# Reviewing antibody variants against a STAS domain-containing protein

The target is a STAS domain-containing protein from Micrococcaceae, and the binder is an antibody Fv.

Target sequence: MSPDRERRGPARSPRQAPDMDLQCPATAVLVGDAVSPPSWLARLPVAGRFECRGHEALVALVNATADLYRGETFVVAAPSPDIEEALRSQGMAAVAPLVIEVDSEGWRCVPPP

Starting design: VH: QVQLVQSGAEVKKPGASVKVSCKASGYNFGDYTMHWVRQAPGQGLEWVGWIIVVPEPPFYAQKFRGRVTMTRDTSISTAYMELSRLRSDDTAVYYCARLGTRRQGPAFAYWGRGTLVTVSS VL: QAVLTQPPSVSGAPGQRVTISCTGSSSLIGGSFYVHWYQQLPGTAPKLLIYGNNKRASGVPDRFSGSKSGTSASLAITGLQAEDEADYYCQSYITHLRRFVFGGGTQLTVL

Co-folded model of the target and the binder:
Amino acid sequence: MSPDRERRGPARSPRQAPDMDLQCPATAVLVGDAVSPPSWLARLPVAGRFECRGHEALVALVNATADLYRGETFVVAAPSPDIEEALRSQGMAAVAPLVIEVDSEGWRCVPPP
Amino acid sequence: QVQLVQSGAEVKKPGASVKVSCKASGYNFGDYTMHWVRQAPGQGLEWVGWIIVVPEPPFYAQKFRGRVTMTRDTSISTAYMELSRLRSDDTAVYYCARLGTRRQGPAFAYWGRGTLVTVSS
Amino acid sequence: QAVLTQPPSVSGAPGQRVTISCTGSSSLIGGSFYVHWYQQLPGTAPKLLIYGNNKRASGVPDRFSGSKSGTSASLAITGLQAEDEADYYCQSYITHLRRFVFGGGTQLTVL
């Protein structure tokens, strides 16, 4: 697979021109439900908070919510094993807590603030 | 092939409740929200609310809050909308609708055929 | 008070070009304002025609096109045909209000 995304951030895809009404990605923060939230979470402008169990339900929740939270940040609390399995199902090797962007190209891990 | 099959027409008296169903097929029911949109005779489209098919509360337009309840049964891929304390101005066709893919954004790519609910004395 | 305003009706002769406007109220103005268009033939459910301002849904002929400038969007139909006679709705989603908003609809008559 060729990652033909050479601009700042994600490479160019068949997405819109930068100065048009582009769909902004949603930002999801995935946190374990059995641990204290990370301190950096308080610095994010959280617009919604959700809880979920099961990795398939988590993927569905994140994808459906991202369509409704474009340009905004939401938090999902779930058991850490469910988060890890959901991330693996999306081709990622990461652990909670983490920040992801969700858009038409899928999920992408981004550094926390 | 995505299909949304709705329950049949209903005739109700004012003060009653109605529950409309929408059976989904051709996609993984758990992957998408289900929306309800209504249209009174000769009028435009009016969004009622949505339900996410995971255990999260539904979201309702302010006009319907307190009278509408949306539920789902994932075992039969079916969403429900119940409207209580019916009034004559609730007479409308009620559509279930699903958003398109993430690339299409929050646009309603799939619609049921609609369920006519008539509220009359 | 998020409102999308459409003219109540437009008309055109076969073969002509018509446009249908969709103007957002001030609360819809923002960088994320996207407009989607639906065709509703008499007695049927709405059908997605244009999404994301200017992208045609599957199976929609290229004589249907959409555009957006500022707070106003436009649906254009060229080569007008009798079967284009329908109601047309614009729609947007306002993220900060979690609200789907439809325009009032435009009745297109083909003369």

The site centres on a helical stretch of the target from Ala57 to Tyr69. Around it lie strand residues such as Phe50 and loops that include Asp19, Gln23, Arg70, Glu72 and Asp103 to Glu105.

Numbering is sequential along each chain, and antibody residues are marked VH or VL. All structures and effects on binding are computed, so they are plausible estimates rather than measurements.

## 1. VH R103D and VH G105W

Two changes come together in CDR-H3: R103D reverses a charge, and G105W puts a bulky ring in place of glycine. The starting design has no reliable placement on the target, so neither old residue has contacts to assign.

Predicted binding is weaker, and the starting design stays. The variant cannot be placed with confidence either, so contacts do not explain the loss, and neither change can be blamed alone.

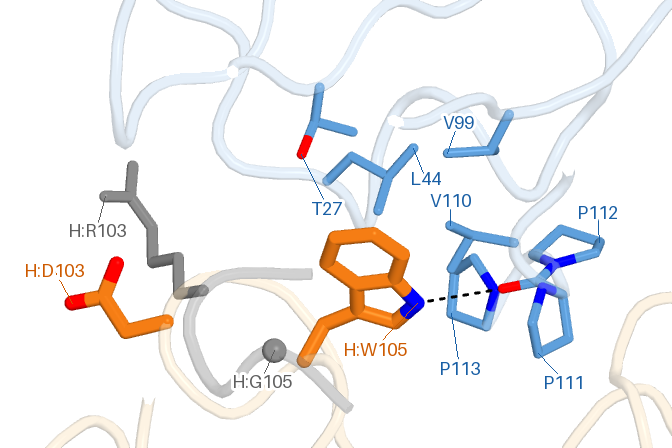
VH R103D and G105W, with the old binder laid onto the new pose, old side chains in gray, new ones in orange, and target residues including Thr27, Leu44 and Val99 in blue. These views use one predicted model apiece and draw its polar contacts as dashes; the discussion ignores those that don't recur across predictions.

## 2. VH G30T and VH P55I

G30T adds a small polar side chain to CDR-H1, while P55I exchanges a CDR-H2 proline for a branched hydrophobic residue. Again, the old residues have no dependable contacts.

The modelled interface improves greatly, making this the best design so far, and both changes carry forward. VH Ile55 rests against target Phe50 and Leu61, whereas VH Thr30 only grazes target Ala60. Covering that hydrophobic patch plausibly anchors the antibody, but replacing glycine or proline can also reshape a loop, so the gain belongs to the pair.

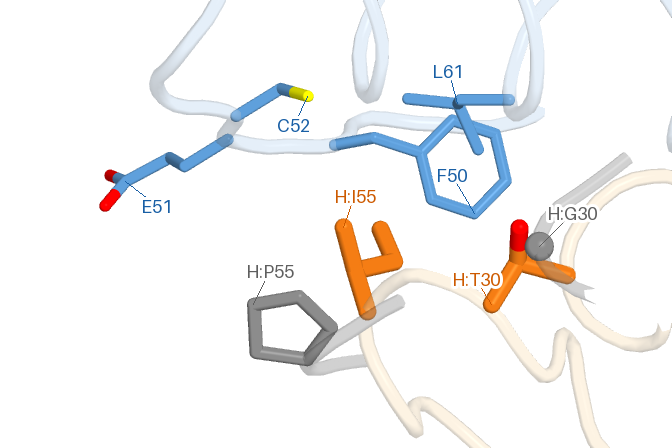
VH G30T and P55I with target Phe50, Glu51, Cys52 and Leu61.

## 3. VL Y51R

Y51R places a positive charge in the VL framework, where the tyrosine has no consistent contact with the target.

The change is predicted to weaken binding sharply and is dropped. The antibody no longer settles into a reliable pose. No lost tyrosine contact accounts for this, though a charged side chain here may disturb the neighbouring loops.

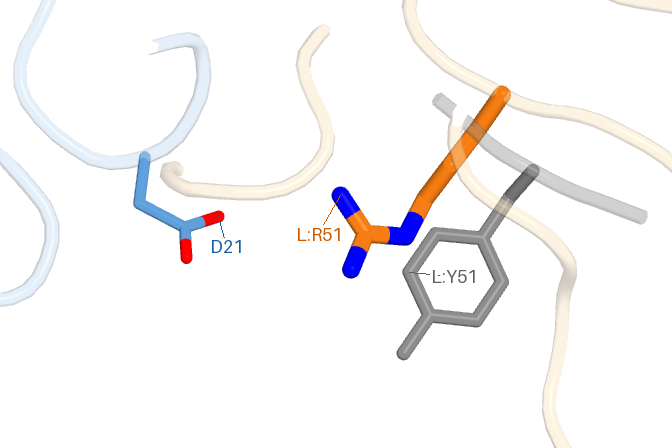
VL Y51R with target Asp21.

## 4. VH P106R

P106R introduces a long, positive side chain into CDR-H3, replacing a proline that just brushes target Asp67.

Predicted binding is much weaker, so the change is not kept. VH Arg106 does form a salt bridge with target Asp21 and lies against Arg70, and VH Thr33 gains contact with target Leu68. However, VH Ile52 loses target Thr65, and VL Thr95 loses target Tyr69. Fitting a large cation beside the target's own arginine may cost more than the salt bridge returns.

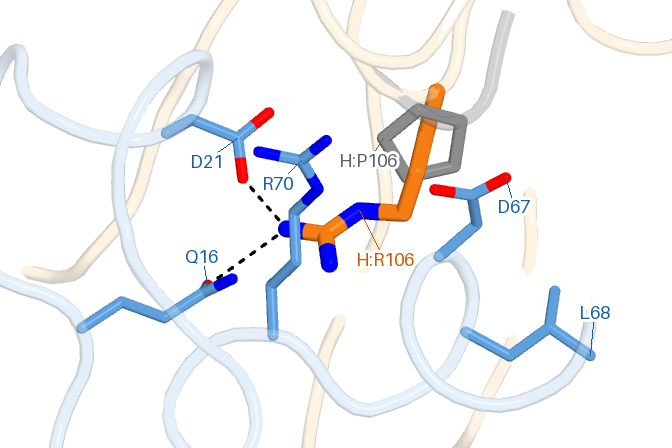
VH P106R with target Gln16, Asp21, Asp67, Leu68 and Arg70.

## 5. VH P106Q

P106Q replaces the same proline, with its faint contact to target Asp67, by a neutral amide.

Predicted binding is stronger, and this becomes the best design so far. VH Gln106 hydrogen-bonds to target Gln23 and to the backbone of Asp67, against which it also packs. VH Arg103 gains a hydrogen bond to the backbone of target Asp19. Glutamine probably suits this spot because it donates and accepts hydrogen bonds without adding positive charge.

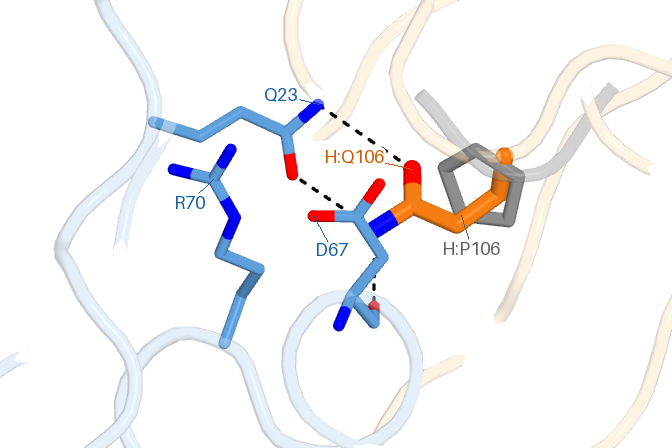
VH P106Q with target Gln23, Asp67 and Arg70.

## 6. VL R98A

In CDR-L3, VL Arg98 lies against target Tyr69 and forms a salt bridge with Glu72. R98A cuts its side chain back to a methyl group.

The modelled interface deteriorates severely, and arginine is retained. The variant has no trustworthy pose. Alanine offers neither reach nor charge, which suggests that the packing, the salt bridge or both help hold the antibody in place.

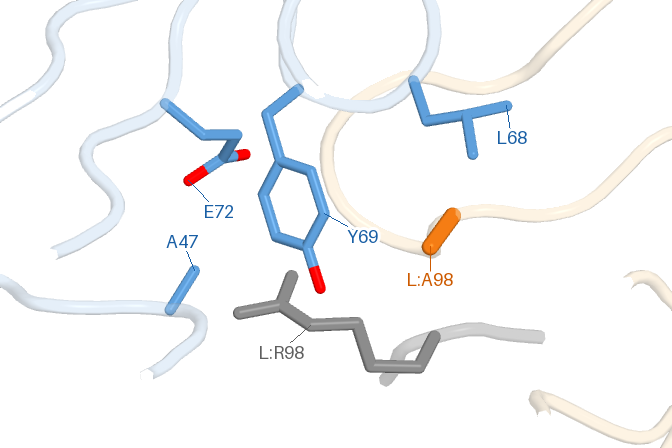
VL R98A with target Ala47, Leu68, Tyr69 and Glu72.

## 7. VH G105H

G105H adds an imidazole ring to CDR-H3, where glycine makes only glancing contact with target Gln23 and Asp67.

Predicted binding is essentially unchanged, and glycine stays. VH His105 skims the same residues, along with target Asp21 and Arg70, without engaging any firmly. There seems to be room for the ring but little for it to grip.

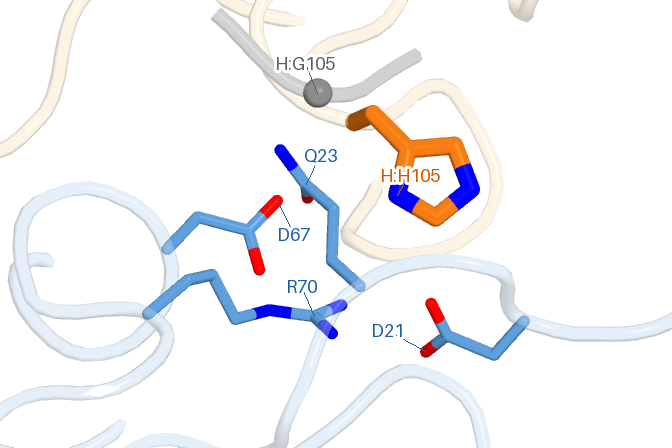
VH G105H with target Asp21, Gln23, Asp67 and Arg70.

## 8. VL T95S

T95S removes a methyl group from a CDR-L3 threonine that sits against target Tyr69 and Glu72.

This is predicted to weaken binding, so threonine remains. VL Ser95 hydrogen-bonds to target Glu72 and to the backbone of Leu68 and Arg70. The pose shifts, with VH Pro57 meeting target Phe50 and VH Arg103 losing its bond to the backbone of target Asp19. Threonine's packing may help set the antibody's orientation, a role the new hydrogen bonds apparently do not fill.

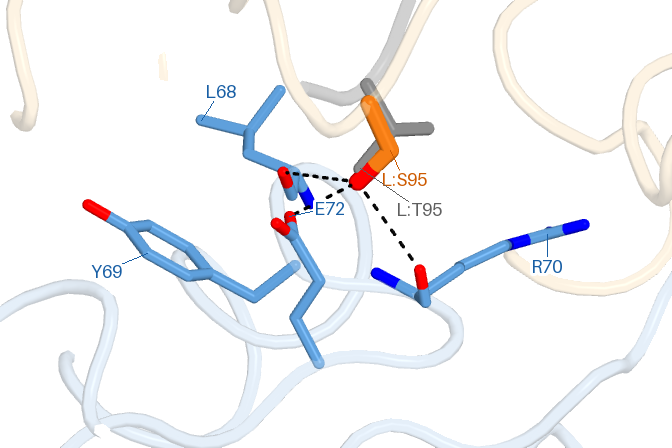
VL T95S with target Leu68, Tyr69, Arg70 and Glu72.

## 9. VH Q106K

Q106K substitutes lysine for the CDR-H3 glutamine that bonds to target Gln23 and to the backbone of Asp67.

Predicted binding is far weaker, and glutamine is kept. With lysine, the antibody cannot be placed reliably. Since arginine also fares poorly here, the likely problem is a long, positive side chain close to target Arg70.

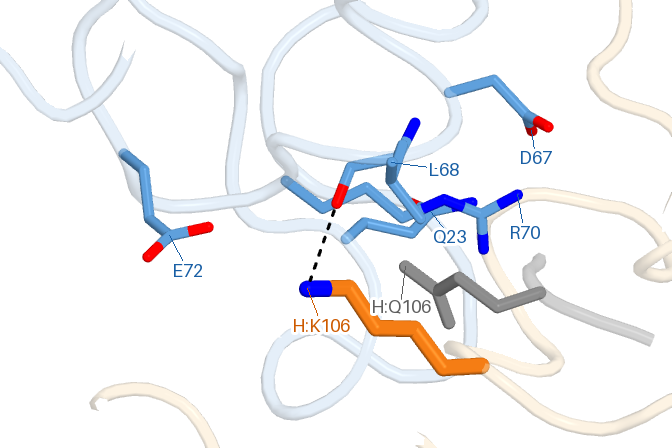
VH Q106K with target Gln23, Asp67, Leu68, Arg70 and Glu72.

## 10. VH P57D

P57D puts a short acidic residue in CDR-H2, replacing a proline that makes no persistent contact with the target.

The change is predicted to strengthen binding and joins the best design so far. VH Asp57 makes only marginal contact with target Phe50, too little to explain the gain. One possibility is that removing proline's backbone constraint lets the loop sit more comfortably.

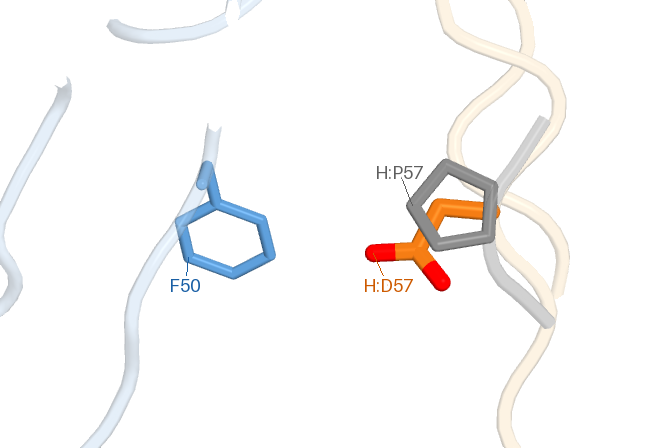
VH P57D with target Phe50.

## 11. VL R98K

R98K exchanges one basic residue for another in CDR-L3, where arginine contacts target Tyr69 and pairs with Glu72.

The modelled interface holds about level, and arginine stays. VL Lys98 reproduces both the packing and the salt bridge. Together with the alanine result, this suggests that the position needs a long, positive side chain, though not arginine specifically.

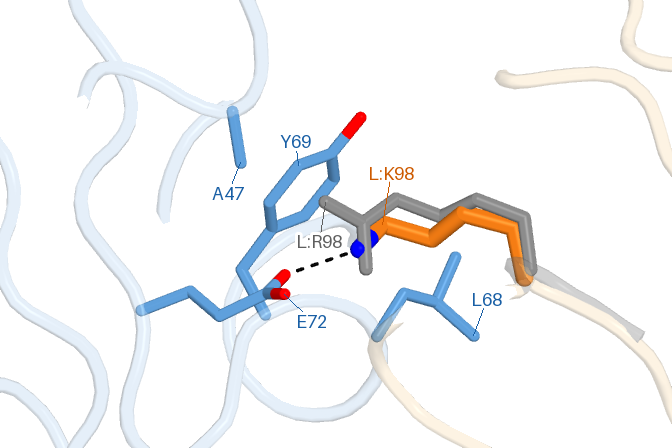
VL R98K with target Ala47, Leu68, Tyr69 and Glu72.

## 12. VH R102Q

R102Q removes a charge from CDR-H3. The arginine lies against target Asp67, Asp103 and Ser104, hydrogen-bonds to the backbone of Asp103, and uses its own backbone to bond to target Arg70.

Predicted binding changes little, and the variant is set aside. VH Gln102 hydrogen-bonds to target Arg70 and to the backbone of Asn63 and Ser104, while packing against Arg70 and Ser104. VH Arg103 loses its bond to target Asp19. The new polar contacts seem to offset those lost, so the charge appears dispensable.

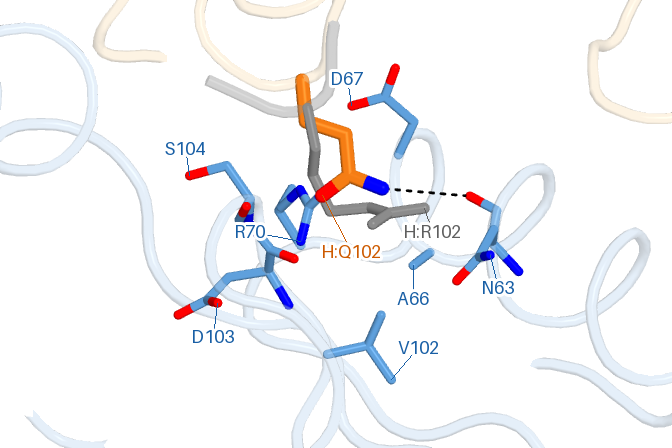
VH R102Q with target residues including Asn63, Asp67, Arg70, Asp103 and Ser104.

## 13. VL Y51M

Y51M gives the framework a flexible, nonpolar side chain in place of the tyrosine, which still has no regular partner on the target.

Predicted binding is about the same, and tyrosine is retained. VL Met51 has no stable target contact either. VH Arg102 loses its backbone bond to target Arg70 and its packing against Asp103, and VH Arg103 loses its bond to target Asp19, at no evident cost. The earlier result with arginine thus probably reflects what arginine introduces more than the loss of the ring.

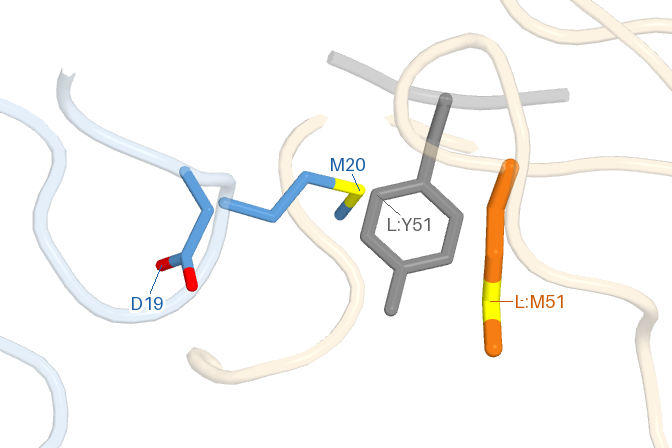
VL Y51M with target Asp19 and Met20.

## 14. VH D57K

D57K reverses the charge of the CDR-H2 aspartate that lightly touches target Phe50.

The modelled interface neither improves nor deteriorates appreciably, so aspartate stays. VH Lys57 rests on target Phe50 and hydrogen-bonds to the backbone of Arg49. That opposite charges perform alike supports the idea that the earlier gain comes from removing proline.

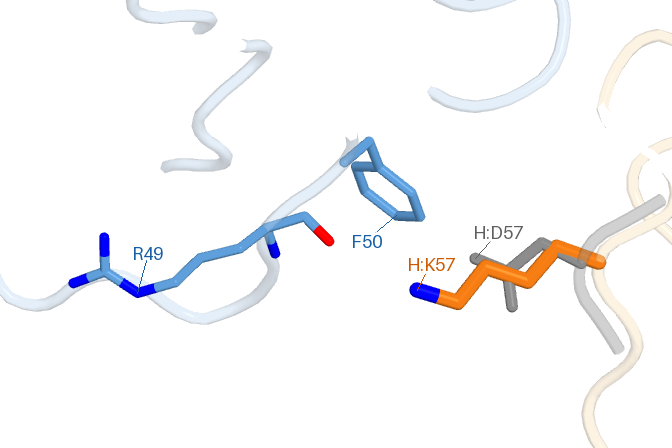
VH D57K with target Arg49 and Phe50.

## What the target wants from a binder

The best design overall carries VH G30T, P55I, P57D and P106Q, with VL unchanged. Its predicted binding is much stronger than that of the starting design, and its interface is modelled with confidence.

Final design: VH: QVQLVQSGAEVKKPGASVKVSCKASGYNFTDYTMHWVRQAPGQGLEWVGWIIVVIEDPFYAQKFRGRVTMTRDTSISTAYMELSRLRSDDTAVYYCARLGTRRQGQAFAYWGRGTLVTVSS VL: QAVLTQPPSVSGAPGQRVTISCTGSSSLIGGSFYVHWYQQLPGTAPKLLIYGNNKRASGVPDRFSGSKSGTSASLAITGLQAEDEADYYCQSYITHLRRFVFGGGTQLTVL

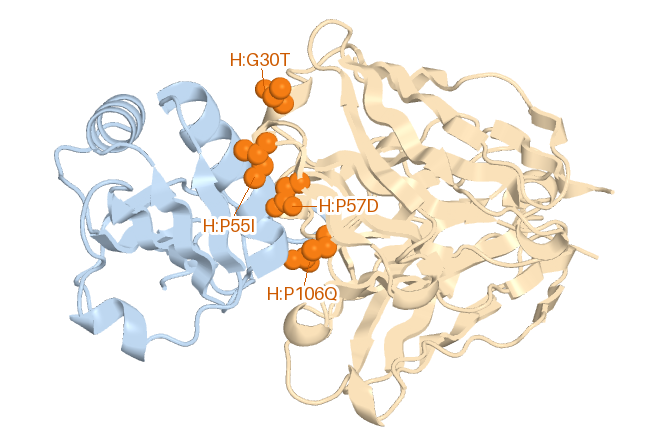
The whole final complex, with the target in pale blue, the binder in pale orange and side chains that differ from the start as orange spheres.

The predictions favor hydrophobic cover over the target's helix and adjoining strand. VH Ile52, Val54 and Ile55 share the patch formed by target Phe50, Ala57, Ala60 and Leu61, while the aromatic VH Trp50, VL Tyr93 and VL Phe100 gather around target Leu68. Most of these roles are inferred from contacts alone.

Around that core, they favor well-matched polar residues. Neutral VH Gln106 bonds to target Gln23 and the Asp67 backbone, and VL Tyr34 engages target Leu22 and Gln23. VH Arg103 pairs with target Glu105, while VH position 102 accepts arginine or glutamine. Facing target Tyr69 and Glu72, the preferred residues are threonine at VL 95 and arginine or lysine at VL 98.

The predictions argue against positive side chains at VH 106, arginine at VL 51, proline at VH 57, and trimming VL 95 to serine or VL 98 to alanine. They also suggest judging a new salt bridge or hydrogen bond by what happens across the whole interface, since either can accompany weaker predicted binding.